A binder for this site has to deal with exposed aromatic rings, a loop with open backbone groups, and charges of both signs, all close together. Covering the rings also takes water away from their polar neighbours, which then need new partners. The target is a nucleoside diphosphate kinase regulator from Pirellulaceae, and the binder is an antibody Fv.

Target sequence: MKSVATKYTVTTRDRTKITELLNDPQVCNHASADAQRLLRDRLQRAASVEASQVSGELVSMNSPFYLQDQTTGEVIKQWLCYPDAAGYSANDLSILSPLGAQVLGCRVGDEIVVDDANGRRRRFTVLRVLA

Starting antibody: VH: EVQLVESGGGLVQPGGSLRLSCAASGLTFSENVISWVRQAPGKGLEWVSVFGAGEYTKNADSVKGRFTISRDNSKNTLYLQMNSLRAEDTAVYYCARNSKLRGMAVWGQGTTVTVSS VL: DIQMTQSPSSLSASVGDRVTITCRASQSISNYLNWYQQKPGKAPKLLIYAASTLQSGVPSRFSGSGSGTDFTLTISSLQPEDFAIYYCQESRGSGAPFTFGPGTKVDIK

A model of the two together, with the target as the first chain:
């Protein structure tokens, strides 16, 4: 059984900006409490690295990546972004969404588990990160 | 300090082409949503085109098929390619940082396009 | 597409007057409504976002209200520097467009 990614990594720049976002009541009043809580926990548990040392396998802010649905095999491209830039297309994934908060700091090969609106468990694999 | 600077405006004949540039300092275009907004002489503001943080783009119906927005991340510059220009495209063209939640707080000074025989 | 209208198209007022400008969207835009001021030869200036939140550095005599389809910009006591054109703009649309209202000109009486 592949272990849950217990050693998440975020860049120092992303940590700073996401912390500012989580403390901004104008922005955070529009995000689910669960997504905010998960993201705070992710930041608390994650190691920090400088952006210049980010590998091509790390999901970070403003980078494109691919997920594969473990049940259907469907591959979807996603763009992890801040809320001000999200919602323009189906592929603009807000950091304050349930899926967005789950993928930050993951690496290629990691499993992402989210519940859909019907309470059904959905499982994805991080397939590829584009630089 | 965030700044946006438009350039590339000028006089052009109907049917001609022109490329506008929007250069930024203090922000990275790949992380931001940027729009082109124009204003014809004596008229109101009209949104023209947007480039999202990903690769999303959209043009207003009035310019669809004639204008193409693009971004060069290595130069931190946004472009608006304007083809098949018409007299009604005469306007000051602004680039502005778009925010769904906070409006357009950062605008360039504008560049003027005149389409005239 | 969302259509935006403003009323009145122009008005004349004296310094010290209370001025009210309305904006209407063709469908609900929740509170995704912004107000801009524009003076001749200048780029627009953001005054209010999210229907009622004052942008940093904007005087408190400006206020916004409304939700859904009907929105109001109020200037509680008009000052000489407030003679300008005021635009509302929706940002609710899925993606673009980000439609501006036609503008309201506030002139000296």
């Amino acid at each position: 059984m592949k272990s849950v990614a217990t050693k998440y990594t975020v860049t120092t720049r992303d940590r700073t900006k996401i912390t500012e976002l989580l403390n901004d009541p104008q922005v955070c009043n529009h995000a689910s409490a669960d997504a905010q809580r998960l993201l705070r926990d992710r930041l608390q548990r994650a190691a920090s690295v400088e952006a210049s040392q980010v590998s091509g396998e790390l999901v970070s802010m403003n980078s494109p990546f691919y997920l594969q649905d473990q049940t259907t095999g469907e591959v979807i491209k996603q763009w992890l972004c801040y809320p001000d830039a999200a919602g323009y297309s189906a592929n603009d994934l807000s950091i304050l969404s349930p899926l967005g908060a789950q993928v930050l700091g993951c690496r290629v090969g990691d499993e992402i588990v989210v519940d859909d609106a019907n309470g059904r468990r959905r499982r994805f694999t991080v397939l590829r990160v584009l630089a | 300090e965030v700044q946006l600077v438009e350039s590339g405006g000028g006089l052009v004949q109907p049917g001609g082409s022109l490329r506008l540039s929007c250069a930024a300092s203090g922000l990275t275009f790949s992380e931001n949503v940027i729009s082109w907004v124009r204003q014809a002489p004596g008229k109101g503001l009209e949104w023209v085109s947007v480039f999202g943080a990903g690769e999303y783009t959209k043009n207003a119906d009035s310019v669809k098929g004639r204008f193409t927005i693009s971004r060069d991340n290595s130069k931190n510059t946004l472009y608006l390619q304007m083809n098949s220009l018409r007299a009604e495209d005469t306007a000051v063209y602004y680039c502005a940082r778009n925010s769904k939640l906070r409006g357009m707080a950062v605008w360039g000074q504008g560049t003027t396009v005149t389409v005239s025989s | 597409d969302i259509q935006m209208t403003q009323s009145p198209s122009s008005l004349s007022a004296s310094v010290g007057d209370r001025v009210t400008i309305t904006c209407r969207a063709s469908q609900s835009i929740s509170n995704y409504l912004n107000w801009y001021q524009q003076k001749p030869g200048k780029a627009p200036k953001l005054l209010i976002y999210a229907a009622s939140t004052l942008q940093s550095g904007v005087p408190s005599r400006f206020s916004g209200s409304g939700s859904g389809t009907d929105f109001t910009l109020t200037i509680s006591s008009l000052q000489p520097e407030d003679f300008a054109i005021y635009y509302c703009q929706e940002s609710r649309g899925s993606g673009a467009p980000f439609t501006f209202g036609p503008g309201t000109k506030v002139d000296i009486k």

Nothing here has been assayed: every structure and every effect on binding is a model's prediction. Numbering runs sequentially along each chain. Antibody residues are labelled heavy or light, and unlabelled residues belong to the target.

At the start, heavy Val33, heavy Tyr56 and light Phe98 gather around the target's Tyr88. Heavy Glu31 forms salt bridges with Arg13 and Lys17, and heavy Arg102 forms one with Asp24. Each candidate is built on the best design so far, called the baseline.

The first candidate combines heavy Gly54Asp and heavy Leu101Ile. The glycine only grazes Trp79 and Asp92, while the leucine rests on Val27 and Pro83. Compared with the baseline, the pair produces tighter predicted binding, and both are kept. The aspartate lies against Trp79 and hydrogen-bonds to Ser89, despite the like charge of nearby Asp92. The isoleucine meets His30, Pro83 and Asp84, and heavy Lys100 settles onto Gly87 and Tyr88. Fuller packing probably helps, though either mutation could be responsible.

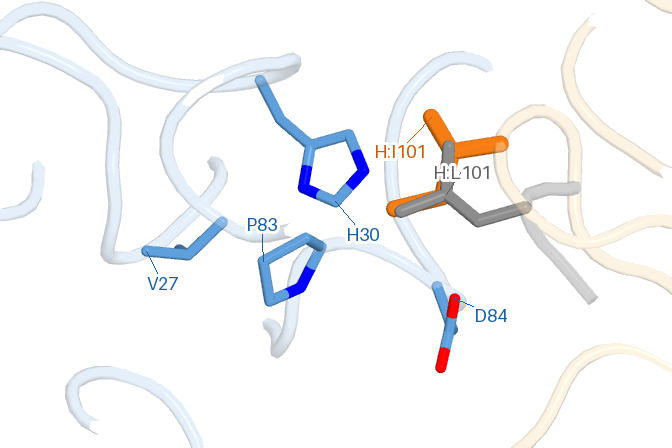
Heavy Leu101Ile near Val27, His30, Pro83 and Asp84, with the old side chain gray, the new one orange and target residues blue. Throughout, dashed lines are the polar contacts of just the one model drawn; the description keeps to bonds found in a majority of the models.

Next come light Ser94Gln and light Phe98Glu, replacing a serine that brushes Gly87 and a ring that leans on Tyr88. With these mutations, the modelled association seems to improve, and both join the baseline. The glutamine reaches the backbone of Tyr88 and Ser89, the glutamate hydrogen-bonds to Tyr88, and light Gly95 pairs backbone to backbone with Gly87. Together they plausibly give an exposed loop the polar partners it needs on burial.

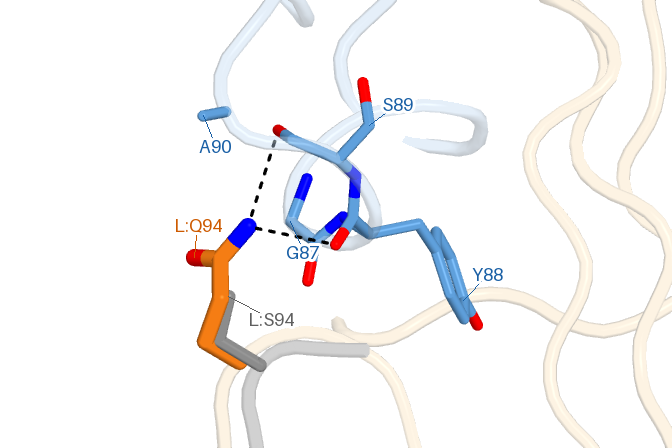
Light Ser94Gln beside the target loop from Gly87 to Ala90.

Heavy Asp54Gly and light Glu98Leu remove the aspartate touching Trp79 and Ser89 and the glutamate bonded to Tyr88. Next to the baseline, this variant is predicted to bind worse, and it is dropped. The glycine hardly reaches Trp79, the leucine finds no lasting partner, and light Gln94 loses its bonds to the loop. The cost may come from weakening both chains' hold at once.

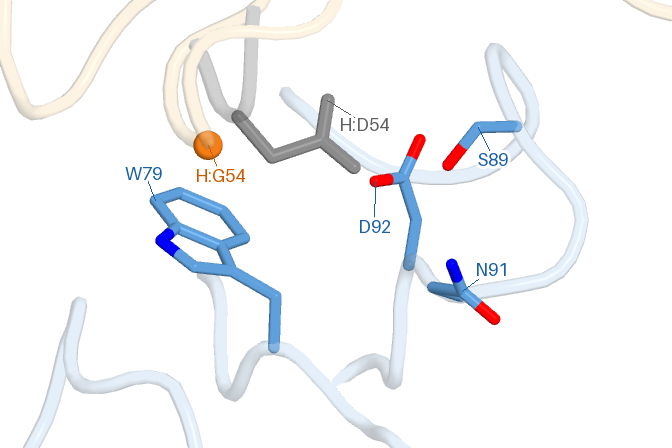
Heavy Asp54Gly with Trp79, Ser89, Asn91 and Asp92.

Another candidate carries heavy Asn98Asp, heavy Lys100Thr, light Tyr49His and light Glu98Tyr. The original asparagine and glutamate both hydrogen-bond to Tyr88, the lysine lies along Gly87 and Tyr88, and the tyrosine skims Gln26. Engineered into the baseline, the set greatly loosens predicted binding. The model cannot place this antibody reliably, so no new contacts can be read. Changing several neighbours of Tyr88 together is one possible cause.

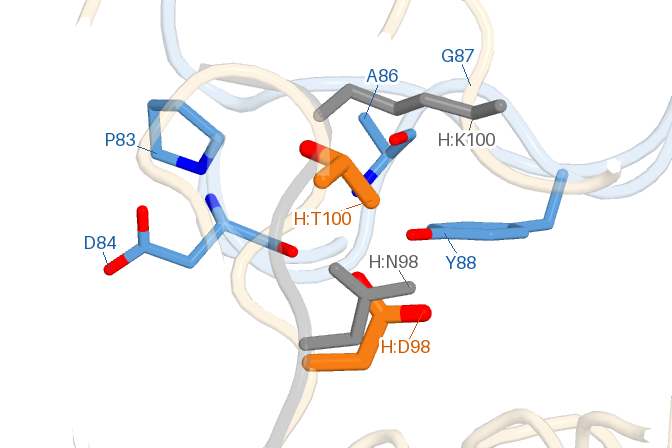
Heavy Lys100Thr and heavy Asn98Asp, laid onto the earlier design's pose, near Asp84, Gly87 and Tyr88.

The heavy chain then takes four mutations: heavy Asp54Ser, heavy Tyr56Asp, heavy Lys100Arg and heavy Arg102Tyr. The first three sites cover Trp79 and the stretch from Gly87 to Ser89, while heavy Arg102 by now bridges Asp24 and Asp84. With these changes, predicted affinity falls. All four new residues make hydrogen bonds, but the salt bridges to Asp24 and Asp84 vanish, as does the packing of heavy Tyr56 against Tyr88. The added bonds apparently do not repay those losses.

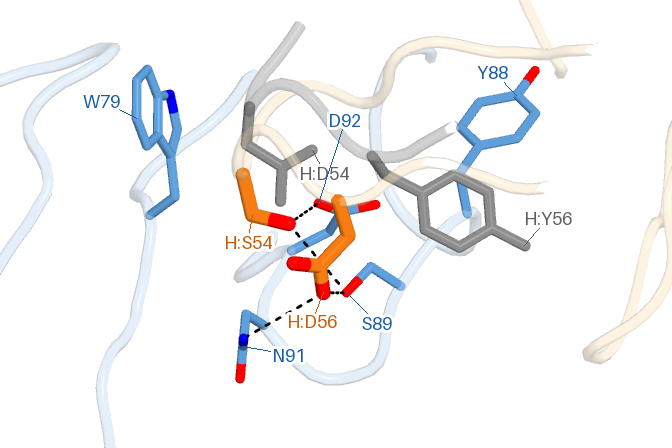
Heavy Asp54Ser and heavy Tyr56Asp among Trp79, Tyr88, Ser89 and Asp92.

Heavy Val33Phe, heavy Asp54Glu, heavy Asn98Arg and light Gly95Leu each enlarge a residue. The valine, asparagine and glycine all contact Tyr88, and the aspartate sits by Trp79 and Ser89. Against the baseline, the combination produces far looser computed binding. No dependable arrangement of the complex emerges, so crowding around Tyr88 is only a guess.

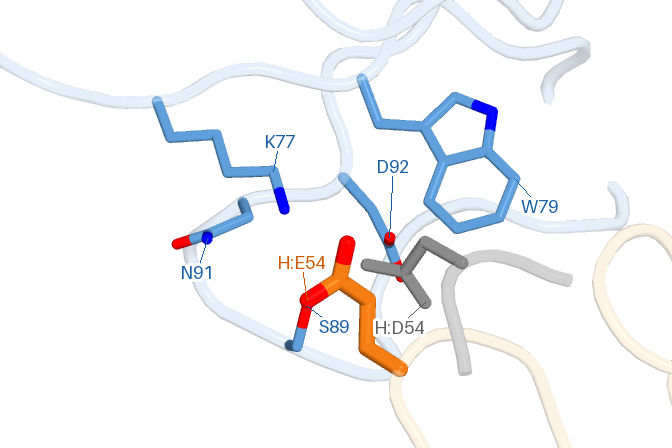
Heavy Asp54Glu with Lys77, Trp79, Ser89 and Asp92.

The next set is heavy Ala53Leu, heavy Tyr56Phe, light Thr53Asp and light Gly95Trp. Beforehand, the alanine touches Trp79, the tyrosine covers Tyr88 and Ser89, the threonine bonds to Gln26, and the glycine pairs with the loop backbone. With this set, the modelled association seems to deteriorate sharply. The leucine and tryptophan add packing, the phenylalanine keeps the old ring's contacts, and the aspartate bonds to His30. However, the glycine's backbone bonds disappear and heavy Glu31 lets go of Lys17. The extra bulk may shift how the antibody sits.

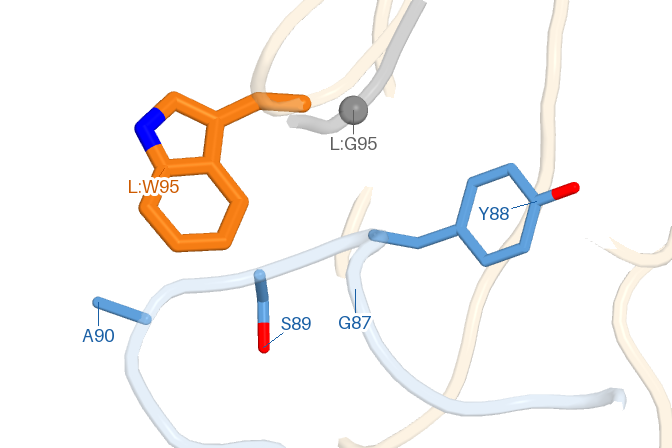
Light Gly95Trp alongside Gly87, Tyr88, Ser89 and Ala90.

Heavy Ala53Ser and heavy Lys100Arg alter the methyl group on Trp79 and the side chain lying across Gly87 and Tyr88. Next to the baseline, this variant binds worse in the model. Both replacements keep that packing, the serine bonds to Asp92, and heavy Asp54 turns from Ser89 toward Lys77. Light Gln94 loses its bond to Tyr88, but the mixed gains and losses offer no clear explanation.

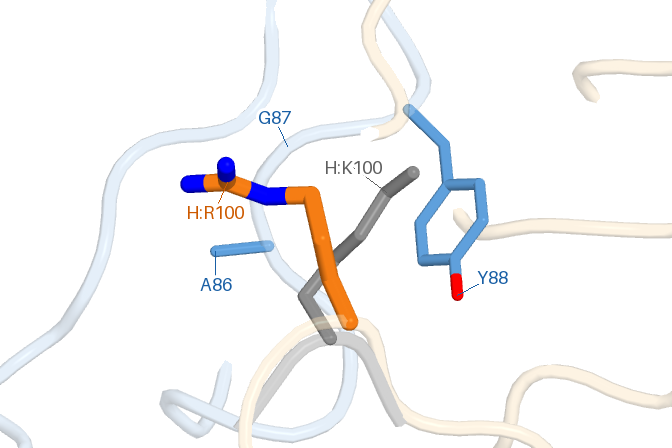
Heavy Lys100Arg next to Ala86, Gly87 and Tyr88.

Heavy Asp54Gly and heavy Lys100Arg now appear with light Gln94Tyr and light Gly95Asp. The heavy sites touch Trp79 and the Tyr88 loop, and both light sites hydrogen-bond to that loop's backbone. Built into the baseline, these mutations loosen predicted binding. The arginine keeps the lysine's packing and the tyrosine bonds to Gly87 through its backbone, but the new glycine and aspartate make only glancing contact. A thinner set of bonds to the loop is a likely contributor.

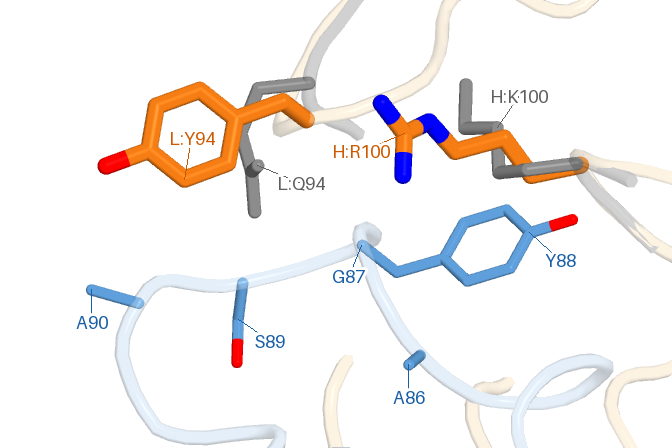
Light Gln94Tyr and heavy Lys100Arg around the target loop from Ala86 to Ala90.

Another combination is heavy Asp54Glu, heavy Ser99Ala, light Tyr49Lys and light Glu98Asp. In the baseline, the aspartate meets Trp79 and Ser89, the serine bonds to Asp84, the tyrosine brushes Gln26, and the glutamate bonds to Tyr88. With these mutations, expected affinity falls steeply. The model settles on no trustworthy complex. Both acidic swaps preserve charge, so altered reach could matter, as could the missing hydroxyl or the added lysine.

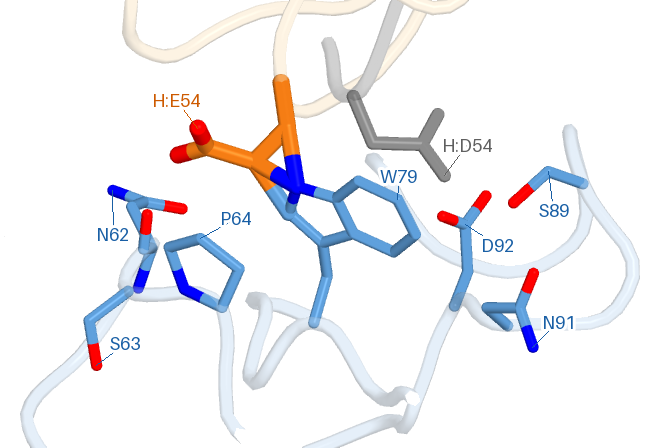
Heavy Asp54Glu near Pro64, Trp79, Ser89 and Asp92.

Heavy Ala53Glu, heavy Tyr56Arg, heavy Asn98Ser and light Gly93Tyr follow. The alanine rests on Trp79, the tyrosine and asparagine engage Tyr88, and the glycine just reaches Gly87. Compared with the baseline, they produce much looser predicted binding. The placement is again too uncertain to interpret, though new charges beside the target's aromatic rings could be costly to bury.

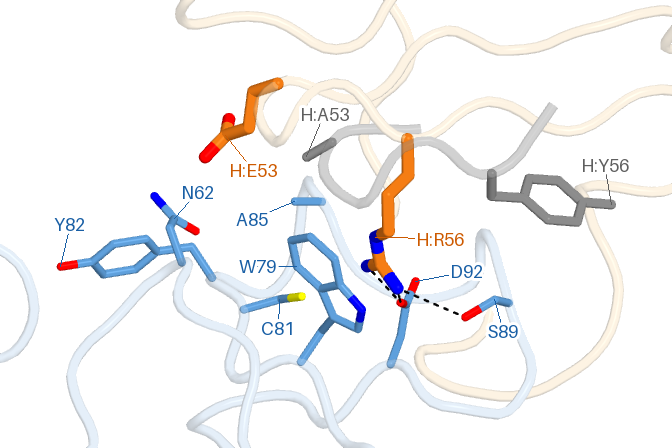
Heavy Tyr56Arg and heavy Ala53Glu with Trp79, Ala85, Ser89 and Asp92.

Light Ala50Leu and light Thr53Ser change an alanine in faint contact with Asn29 and His30 and the threonine bonded to Gln26. With this pair, the modelled association seems to hold, and the baseline is unchanged. The leucine packs against His30 and the serine loses touch with the target, while heavy Arg102 and light Tyr49 take over bonding to Gln26. This patch appears to accept alternative partners.

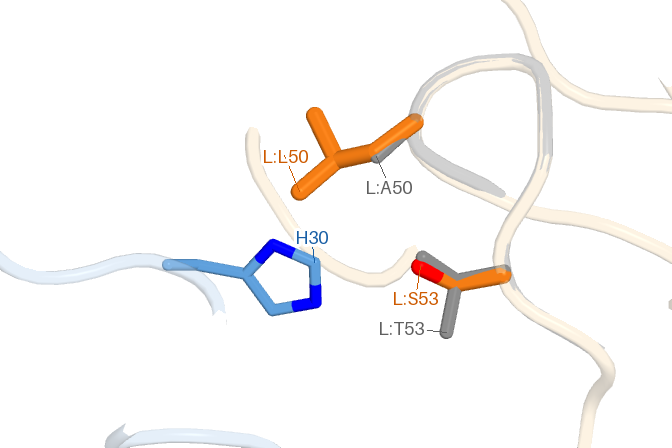
Light Thr53Ser and light Ala50Leu near His30, with the old binder laid onto the new pose.

Heavy Tyr56Phe and light Gly95His revisit the ring on Tyr88 and Ser89 and the glycine paired with the loop backbone. Next to the baseline, the variant is predicted to bind about equally well, and it is not adopted. The phenylalanine packs as before, and the histidine lies on the loop and bonds to Tyr88's backbone. Light Gln94 and light Glu98 lose hydrogen bonds, while the backbones of heavy Ser99 and heavy Lys100 gain bonds to Tyr88. One network seems to substitute for another.

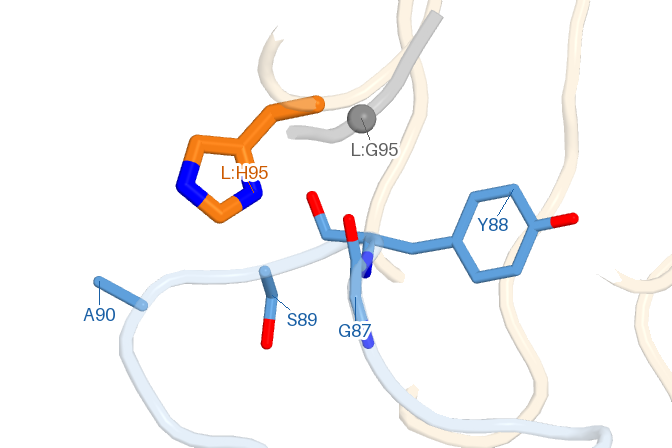
Light Gly95His beside Gly87, Tyr88, Ser89 and Ala90.

Heavy Ala53Ser returns with heavy Arg102Lys, changing the alanine on Trp79 and the arginine spanning Asp24 and Asp84. Introduced into the baseline, the pair loosens computed binding. The serine again bonds to Asp92 and heavy Asp54 turns to Lys77, while the new lysine reaches only Asp24. Arginine's broad charged group probably serves two acids better, although the serine may share the blame.

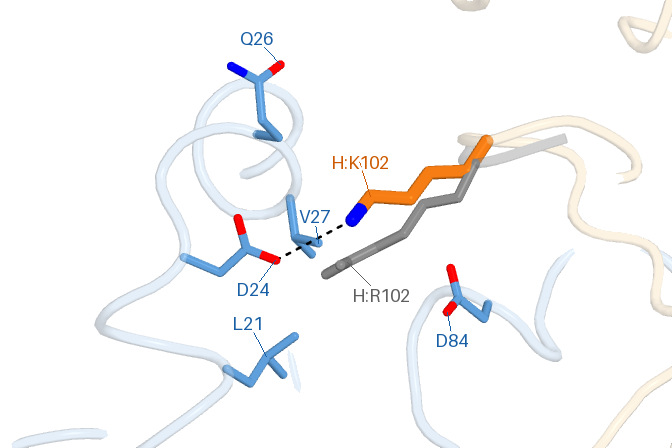
Heavy Arg102Lys with Asp24, Gln26, Val27 and Asp84.

Heavy Phe29Leu, heavy Ala53Gly, heavy Asn98Thr and light Thr53Ser come next. The phenylalanine has no stable target contact, the alanine touches Trp79, the asparagine bonds to Tyr88, and the threonine bonds to Gln26. With these mutations, predicted affinity rises, and all four are kept. None of the new residues makes more than slight contact. Instead, light Glu98 packs against Tyr88, and heavy Asp54 leaves Ser89 and the repulsive Asp92 for Pro64 and a salt bridge with Lys77. Smaller side chains may let their neighbours settle, but that bridge also appears in losing candidates, so it cannot explain the gain alone.

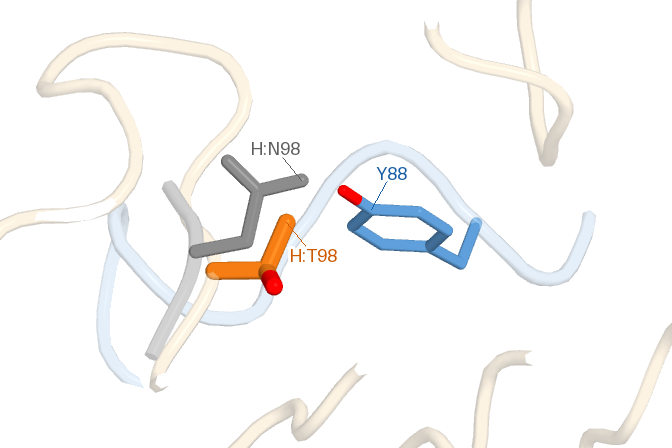
Heavy Asn98Thr next to Tyr88.

This candidate is the best overall, with a confidently modelled interface and far better predicted binding than the start.

Its sequence: VH: EVQLVESGGGLVQPGGSLRLSCAASGLTLSENVISWVRQAPGKGLEWVSVFGGDEYTKNADSVKGRFTISRDNSKNTLYLQMNSLRAEDTAVYYCARTSKIRGMAVWGQGTTVTVSS VL: DIQMTQSPSSLSASVGDRVTITCRASQSISNYLNWYQQKPGKAPKLLIYAASSLQSGVPSRFSGSGSGTDFTLTISSLQPEDFAIYYCQESRGQGAPETFGPGTKVDIK

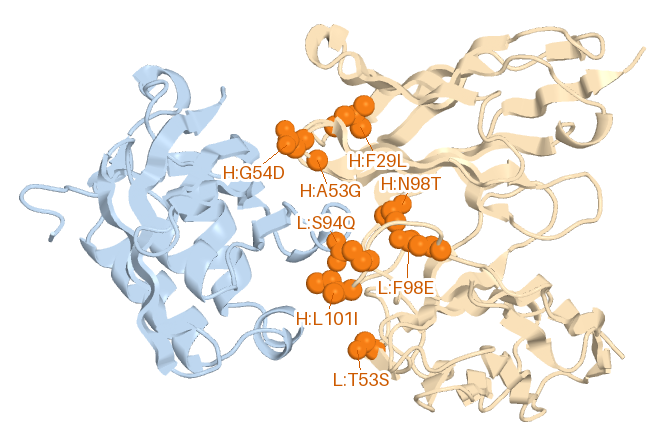
The whole final complex, with the target pale blue, the binder pale orange and side chains that differ from the start as orange spheres.

The predictions favor a binder that surrounds Tyr88 and satisfies its loop. Heavy Val33, heavy Val50, heavy Lys100 and an aromatic ring at heavy 56 supply packing. Light Gln94, light Glu98 and the backbone of light Gly95 supply hydrogen bonds, although a rearranged network with histidine at light 95 does about as well.

Around that centre, they favor matched charges: heavy Glu31 for Arg13 and Lys17, heavy Arg102 for Asp24 and Asp84, and a short acid at heavy 54 beside Trp79 and Lys77. Heavy Ser99 offers Asp84 a hydrogen bond, and the branched heavy Ile101 covers Pro83 and Asp84.

The predictions disfavor combinations that pile bulk around the loop, enlarge heavy 53, put a charge at heavy 56, or replace heavy Asp54, heavy Lys100 or heavy Arg102. Since no mutation is tested alone, these warnings apply more firmly to the combinations than to any single residue.